User: A tryptophan on one helix marks a binding site that extends across neighbouring strands and loops of PqqD, coenzyme PQQ synthesis protein D from Synechococcales. I have that target and a 69-residue minibinder.

Target sequence: MSFQRLMTSSTKRFKQHHHAVCTELDGEVALFQSKTCDYLVLNETGSAIWKVLKAQPTLPEICKHLQDEYEVAPDECKLSVEAWLEAALEKNVIVVVDD

Starting binder: QNPEEGFPIPEGITIEEAEFKIKDYEKARDSLIERVKNGDEIAKKILRRFIKIIYDYKFKLKQLKLANQ

Backbone model:
Amino acid sequence: MSFQRLMTSSTKRFKQHHHAVCTELDGEVALFQSKTCDYLVLNETGSAIWKVLKAQPTLPEICKHLQDEYEVAPDECKLSVEAWLEAALEKNVIVVVDD
Amino acid sequence: QNPEEGFPIPEGITIEEAEFKIKDYEKARDSLIERVKNGDEIAKKILRRFIKIIYDYKFKLKQLKLANQ
């Protein structure tokens, strides 16, 4: 199953990796994955997505949250969230929830 | 407390969870020290935050262990 097919399934939920530790500087989240020793500073959009992941949302739920907080078109929002989730999975800072 | 610090110690954290977090934050601290030595100014700001977070978690862990006696 390709990443795109996984992302178009509205039933998949995402959560923060439990080895990803974080802090916040001036509204931006900094992440460190303690197992891989990778770190990453998120921009404002990425920081917002990261914080929403505490609720273990689906992709549509992430998009709805962002559209409620920002003036962003639905198509642009979905593409941005999909790209973010793909990168975050590759960096091993988030995981898919097994339900 | 500065609201922008954003990630307080979870209410109801257990001893095991606190120990887990301390180990991960300490590993991050050590890696960030190396980045700061190499001139990474963003890493320096993050490092200061992690040092404080580790201190706060260790203080909380000490309280939890005393309450468990």

How do they meet?

Advisor: Every structure and binding effect here is a model's prediction, not an experimental finding. The binder's Phe7, on a loop, lies against the target's Trp50 and its neighbours. The binder's first helix runs past target residues His19, Val21, Phe32 and Ser34, while its second covers Thr23, Leu25 and Tyr39.

User: The first design is A43M+K45W, in the binder's second helix. Ala43 grazes the target's Tyr39, and Lys45 rests on its Leu25. Does this tend to improve or spoil binding?

Advisor: It is predicted to spoil it badly, leaving no reliable pose. Two bulkier side chains may crowd this edge, but neither can be blamed separately.

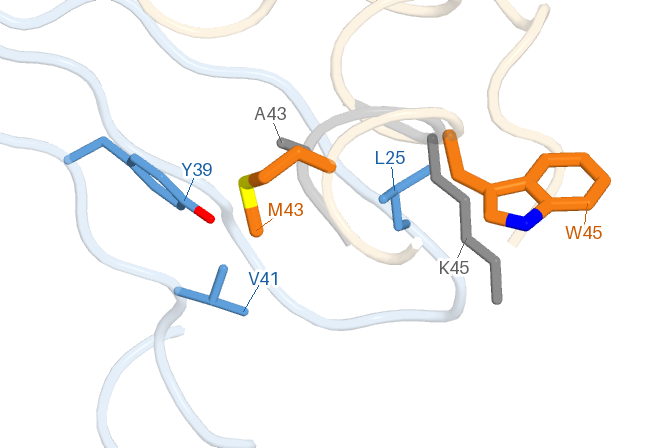
A43M+K45W overlaid on the earlier pose near target Leu25, Tyr39 and Val41, with old side chains gray, new ones orange and target residues blue. Dashes in these pictures mark polar contacts in a single prediction; the text follows the consensus of the predictions, so the two can differ.

User: In D24Y+F50D, the binder's Asp24 hydrogen-bonds to the target's His19 and Ser34, and Phe50 covers its Val21, Cys22, Thr23 and Phe32. Should the design keep, gain or lose binding?

Advisor: It is likely to lose a great deal, and no convincing complex forms. Replacing a small polar partner with a ring and putting charge on a greasy patch could each be costly.

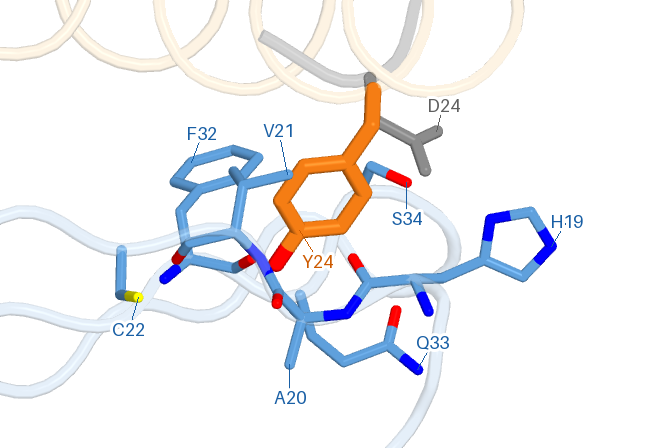
D24Y overlaid on the earlier pose, near target His19, Val21 and Ser34.

User: D24I+A28V changes the same aspartate along with the binder's Ala28, which touches the target's Phe32. Is that bad news?

Advisor: Yes, predicted binding is far weaker, with no dependable pose. Isoleucine cannot make the aspartate's hydrogen bonds, and valine may be too wide beside Phe32. Either could be responsible.

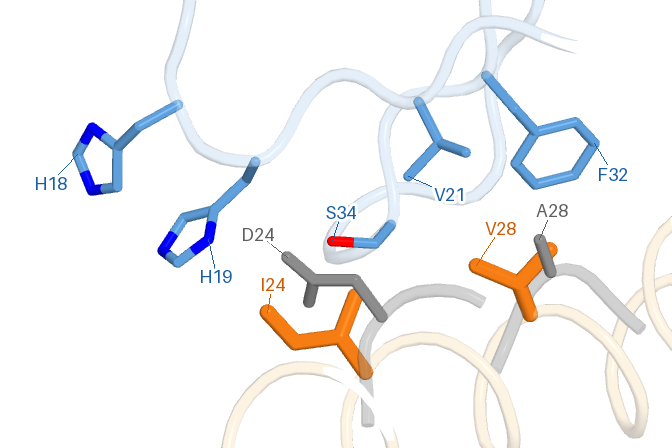
D24I+A28V beside target His19, Phe32 and Ser34.

User: Ser31, in the binder's first helix, also touches the target's Phe32. What's the binding verdict on S31F?

Advisor: Favorable: stronger predicted binding, so this becomes the running best. The new ring meets both Phe32 and Tyr39 of the target, probably covering aromatic surface that serine cannot reach. That appears to outweigh losses elsewhere: the binder's Asp40 gives up its hydrogen bond to Tyr39, and its Phe50 loses contact with Val21 and Phe32.

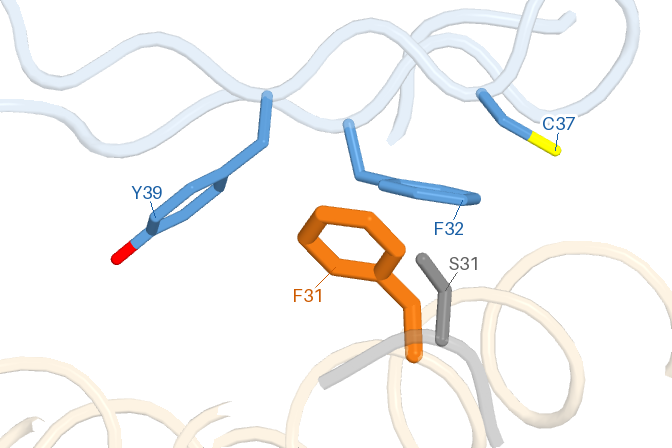
S31F beside target Phe32, Cys37 and Tyr39.

User: With S31F in place, A28G removes the binder methyl group that rests on the target's Phe32. Does it compromise recognition?

Advisor: No, predicted recognition improves, and the change joins the running best. Glycine hardly reaches Phe32, but the binder's Phe50 regains the target's Val21 and Phe32 while letting go of Cys22. Glycine usually costs helix stability, yet here the extra room may let the rings settle together.

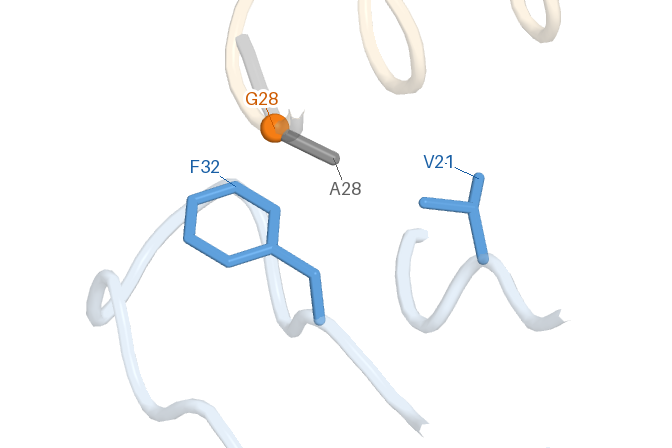
A28G beside target Val21 and Phe32.

User: Next is Y25M+I53V. The binder's Tyr25 lies on the target's Val21 and Cys22 and hydrogen-bonds to the Cys22 backbone, while Ile53 just brushes Cys22 and Thr23. Does this improve or spoil binding?

Advisor: It spoils predicted binding severely, and the binder finds no trustworthy placement. Methionine lacks tyrosine's ring and hydroxyl, a plausible cause, though the valine's share is unknown.

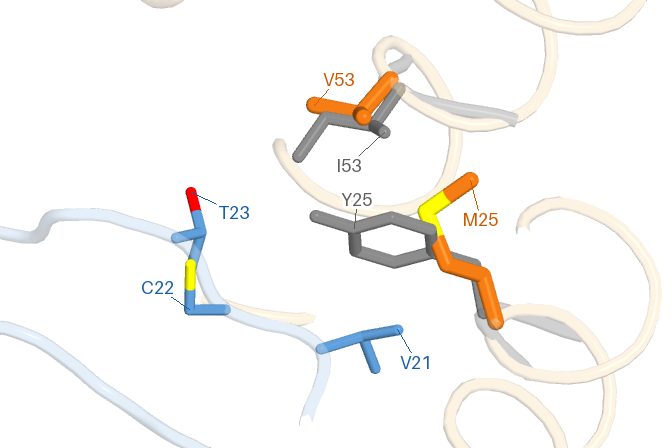
Y25M+I53V overlaid on the earlier pose, near target Val21, Cys22 and Thr23.

User: In K21Y+F31A, the binder's Lys21 skims the target's His18 and Val21, and Phe31 spans its Phe32 and Tyr39. Is binding kept, gained or lost?

Advisor: Much of it is likely lost, with no credible pose. Alanine removes a ring that helped earlier, although the added tyrosine could also interfere.

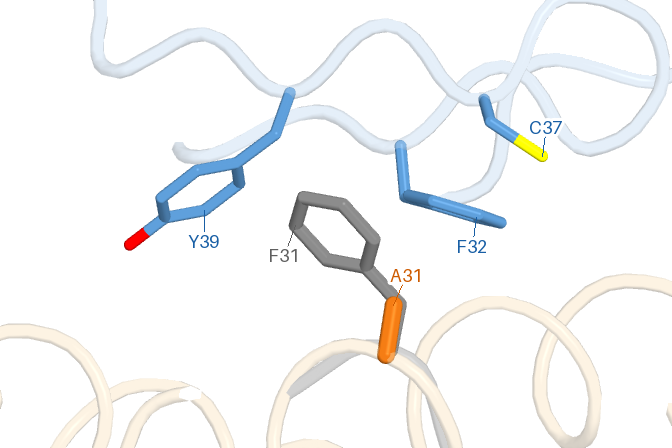
F31A overlaid on the earlier pose, near target Phe32, Cys37 and Tyr39.

User: The binder's Lys27 lies along the target's Phe32 and Ser34 and hydrogen-bonds to the Ser34 backbone. Is K27M bad news?

Advisor: Yes, very bad news in the model. Methionine touches the target's Ser34 and Lys35 but makes no hydrogen bond, and the pose shifts. The binder's first helix picks up contacts around the target's Phe32, Ser34 and Cys37, but its Phe7 comes away from Trp50, Lys51 and Lys54. The lysine's amino group may help hold the binder in register.

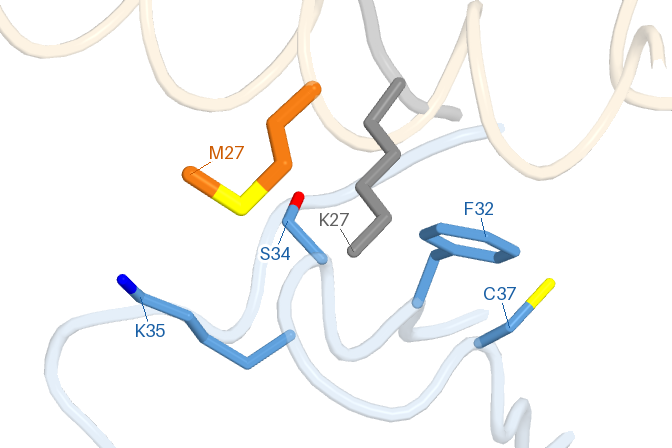
K27M beside target Phe32, Ser34, Lys35 and Cys37.

User: What's the verdict on Y25L alone, replacing the binder tyrosine that meets the target's Val21 and Cys22?

Advisor: Strongly unfavorable: predicted binding is much weaker and the pose is uncertain. This isolates the position, and suggests that hydrophobic bulk cannot stand in for a ring bearing a hydrogen-bonding group.

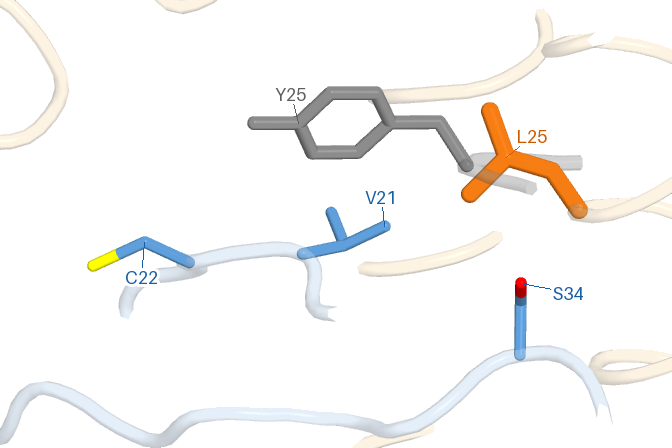
Y25L near target Val21, Cys22 and Ser34.

User: Asp40, in the loop between the binder's helices, now only grazes the target's Tyr39. Does D40Y compromise recognition?

Advisor: Yes, predicted recognition is badly compromised, with no settled pose. So light a contact doesn't explain that. The aspartate may instead support the binder's own turn.

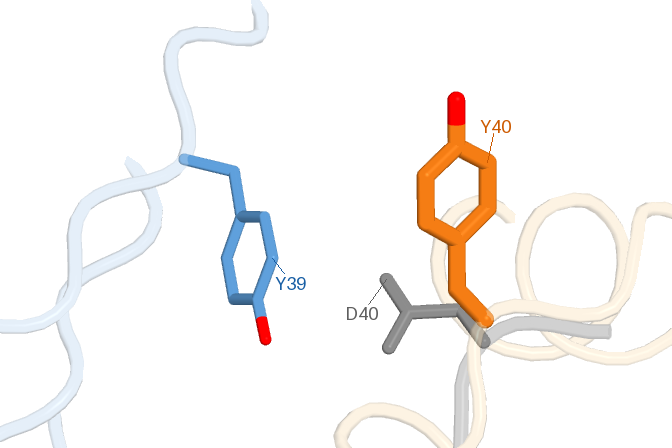
D40Y overlaid on the earlier pose, near target Tyr39.

User: In E5D+I42K, the binder's loop residue Glu5 brushes the target's Glu24, and Ile42, in the second helix, brushes its Leu25 and Tyr39. Does the pair improve or spoil binding?

Advisor: It is predicted to improve it, and both changes enter the running best. Asp5 remains marginal, while Lys42 forms a salt bridge with the target's Glu28 and lies against its Val41. Pairing with that acidic edge is the likelier explanation, though neither change is tested alone.

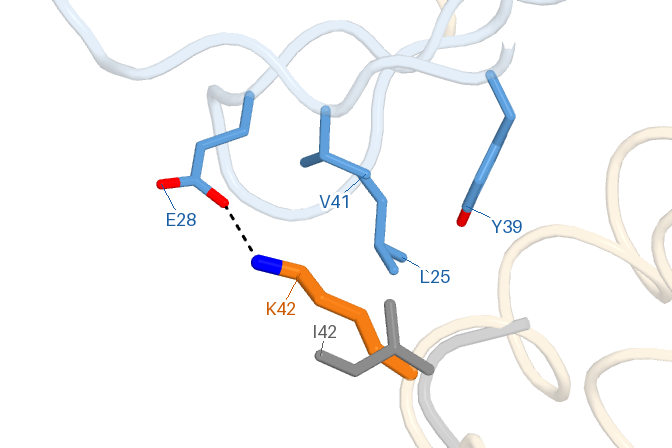
I42K beside target Leu25, Glu28, Tyr39 and Val41.

User: F7Y+Y25R changes two binder rings. Phe7 nestles among the target's Cys22, Thr23, Glu24, Val29, Trp50, Lys51 and Lys54, and Tyr25 bonds to its Cys22 backbone. Will the design keep, gain or lose binding?

Advisor: It is expected to lose heavily, and no clear pose emerges. An added hydroxyl may not fit the pocket, and arginine may suit the Val21 surface poorly, but this pair can't separate the two.

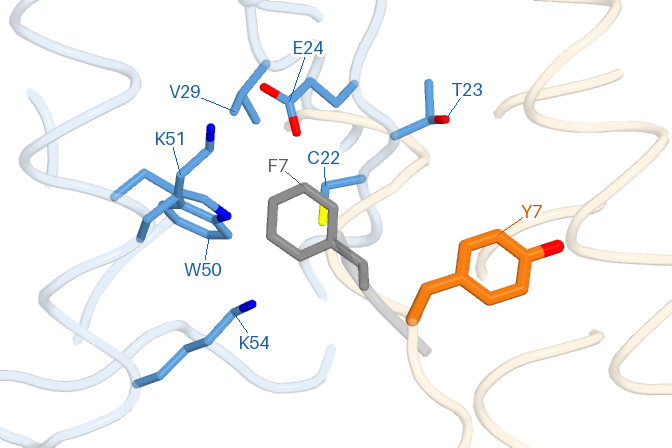
F7Y overlaid on the earlier pose, among target Cys22, Val29, Trp50, Lys51 and Lys54.

User: In F31Y+R49H, the binder's Phe31 covers the target's Phe32 and Tyr39. Arg49 lies along its Thr23, Glu24 and Leu25, hydrogen-bonding to Thr23 and the Glu24 backbone. Is this bad news?

Advisor: No, neither good nor bad: predicted binding is about the same, and the running best stands. Tyr31 meets both target rings, and His49 retains both hydrogen bonds, though it packs less against Glu24. Each replacement seems to preserve the essential chemistry.

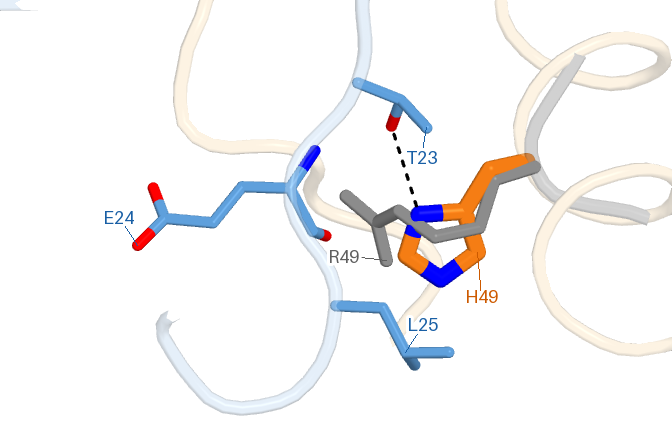
R49H beside target Thr23, Glu24 and Leu25.

User: What's the verdict on K27Y, replacing the binder lysine that touches the target's Phe32 and bonds to its Ser34 backbone?

Advisor: Unfavorable: weaker predicted binding, though less drastically than with methionine. Tyrosine still touches Ser34 but loses Phe32 and the hydrogen bond. Both replacements lack that bond, which suggests it matters.

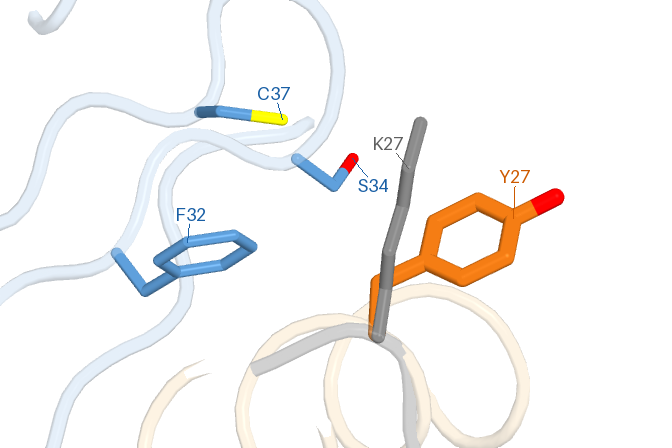
K27Y beside target Phe32, Ser34 and Cys37.

User: Y25I puts a branched side chain where the binder's tyrosine meets the target's Val21 and Cys22. Does it compromise recognition?

Advisor: Yes, severely, according to the prediction. Isoleucine keeps Val21 but loses Cys22 and its backbone hydrogen bond. The binder's Lys21 also replaces its Asp24 against Val21. Covering the valine is apparently not enough.

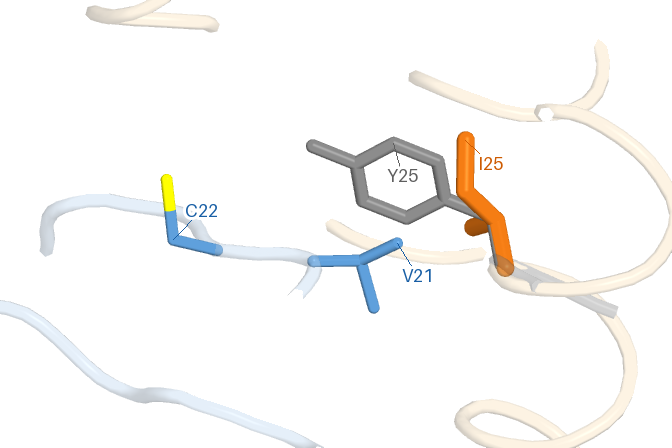
Y25I beside target Val21 and Cys22.

User: In D5E+F31H, the binder's Asp5 is barely in reach of the target's Glu24, and Phe31 sits on its Phe32 and Tyr39. Does this improve or spoil binding?

Advisor: It is predicted to spoil it greatly, leaving the placement unresolved. Earlier designs tolerate Glu5, so suspicion falls on the smaller, more polar histidine ring, though it isn't isolated here.

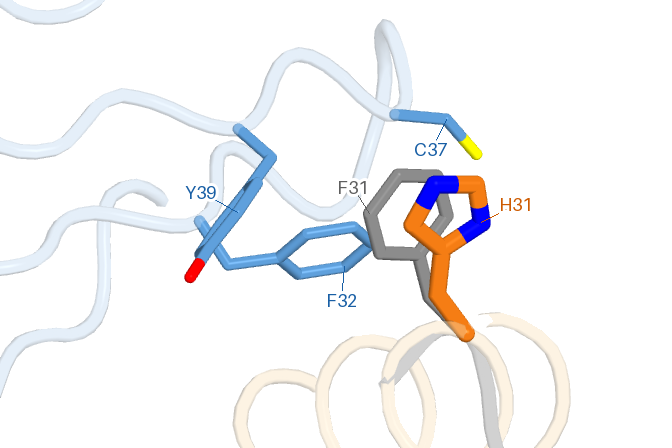
F31H overlaid on the earlier pose, near target Phe32, Cys37 and Tyr39.

User: Y25W offers a larger ring in place of the binder tyrosine on the target's Val21 and Cys22. Is binding kept, gained or lost?

Advisor: A large loss is likely. Tryptophan touches both residues but makes no hydrogen bond to Cys22. The binder's Lys21 gains one to the target's His18 backbone, while its Phe7 loses Thr23, Glu24 and Val29. The bigger ring may disturb the neighbouring pocket as well as missing the bond.

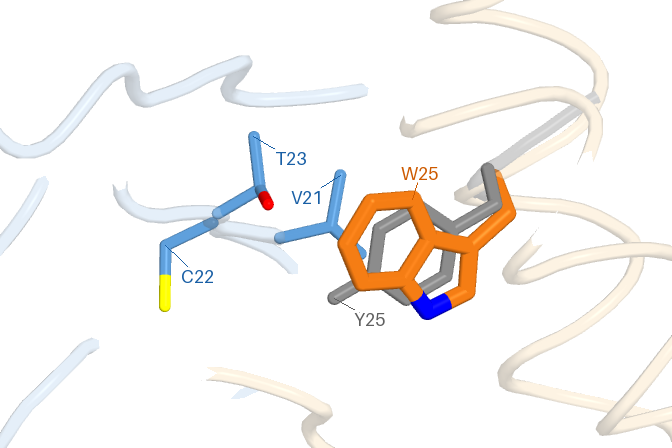
Y25W beside target Val21, Cys22 and Thr23.

User: Is Y25R alone bad news, given that the binder's tyrosine covers the target's Val21 and bonds to its Cys22 backbone?

Advisor: Yes, predicted binding is far weaker, with no reliable pose. Arginine can donate hydrogen bonds, so tyrosine's advantage probably lies in a rigid ring that positions its hydroxyl precisely. This also means the earlier F7Y+Y25R result says little about F7Y.

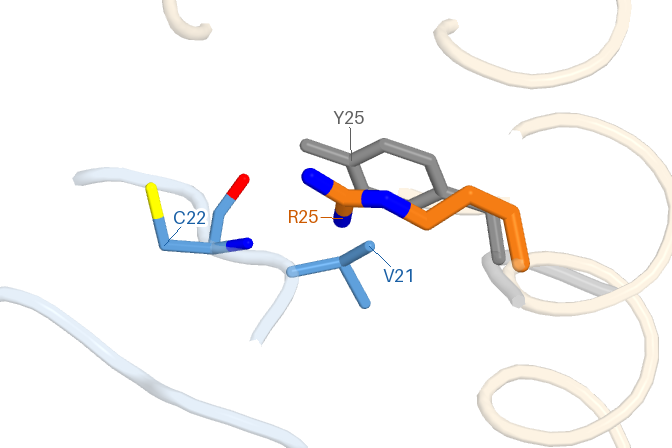
Y25R overlaid on the earlier pose, near target Val21 and Cys22.

User: Which design is best overall?

Advisor: The one carrying E5D+A28G+S31F+I42K. Its predicted binding is far better than the starting design's, and its interface is modelled with confidence.

Final binder: QNPEDGFPIPEGITIEEAEFKIKDYEKGRDFLIERVKNGDEKAKKILRRFIKIIYDYKFKLKQLKLANQ

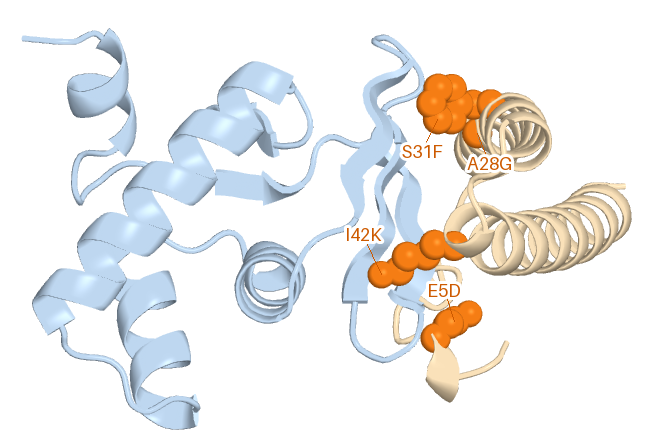
The final complex, with the target pale blue, the binder pale orange and side chains that differ from the start as orange spheres.

User: What does this target want from a binder?

Advisor: The predictions favor aromatic packing held in place by specific hydrogen bonds. The binder's Tyr25 is the clearest case, covering the target's Val21 and bonding to its Cys22 backbone. Position 31 favors phenylalanine, or probably tyrosine, across the target's Phe32 and Tyr39, with glycine at 28 beside it. Position 27 favors lysine reaching the target's Ser34 backbone.

The binder's Phe7 in the Trp50 pocket, Phe50 over Val21 and Phe32, and Asp24 bonding to His19 and Ser34 also carry the modelled interface, though none is changed alone. Along the second helix, lysine at 42 appears to suit the target's Glu28, and arginine or histidine at 49 can bond to its Thr23 and Glu24 backbone.

The predictions disfavor replacing the binder's Tyr25, even with another ring, and trading the hydrogen bond of Lys27 for hydrophobic bulk. They also warn against treating a lightly touching residue such as the binder's Asp40 as free space for a large side chain.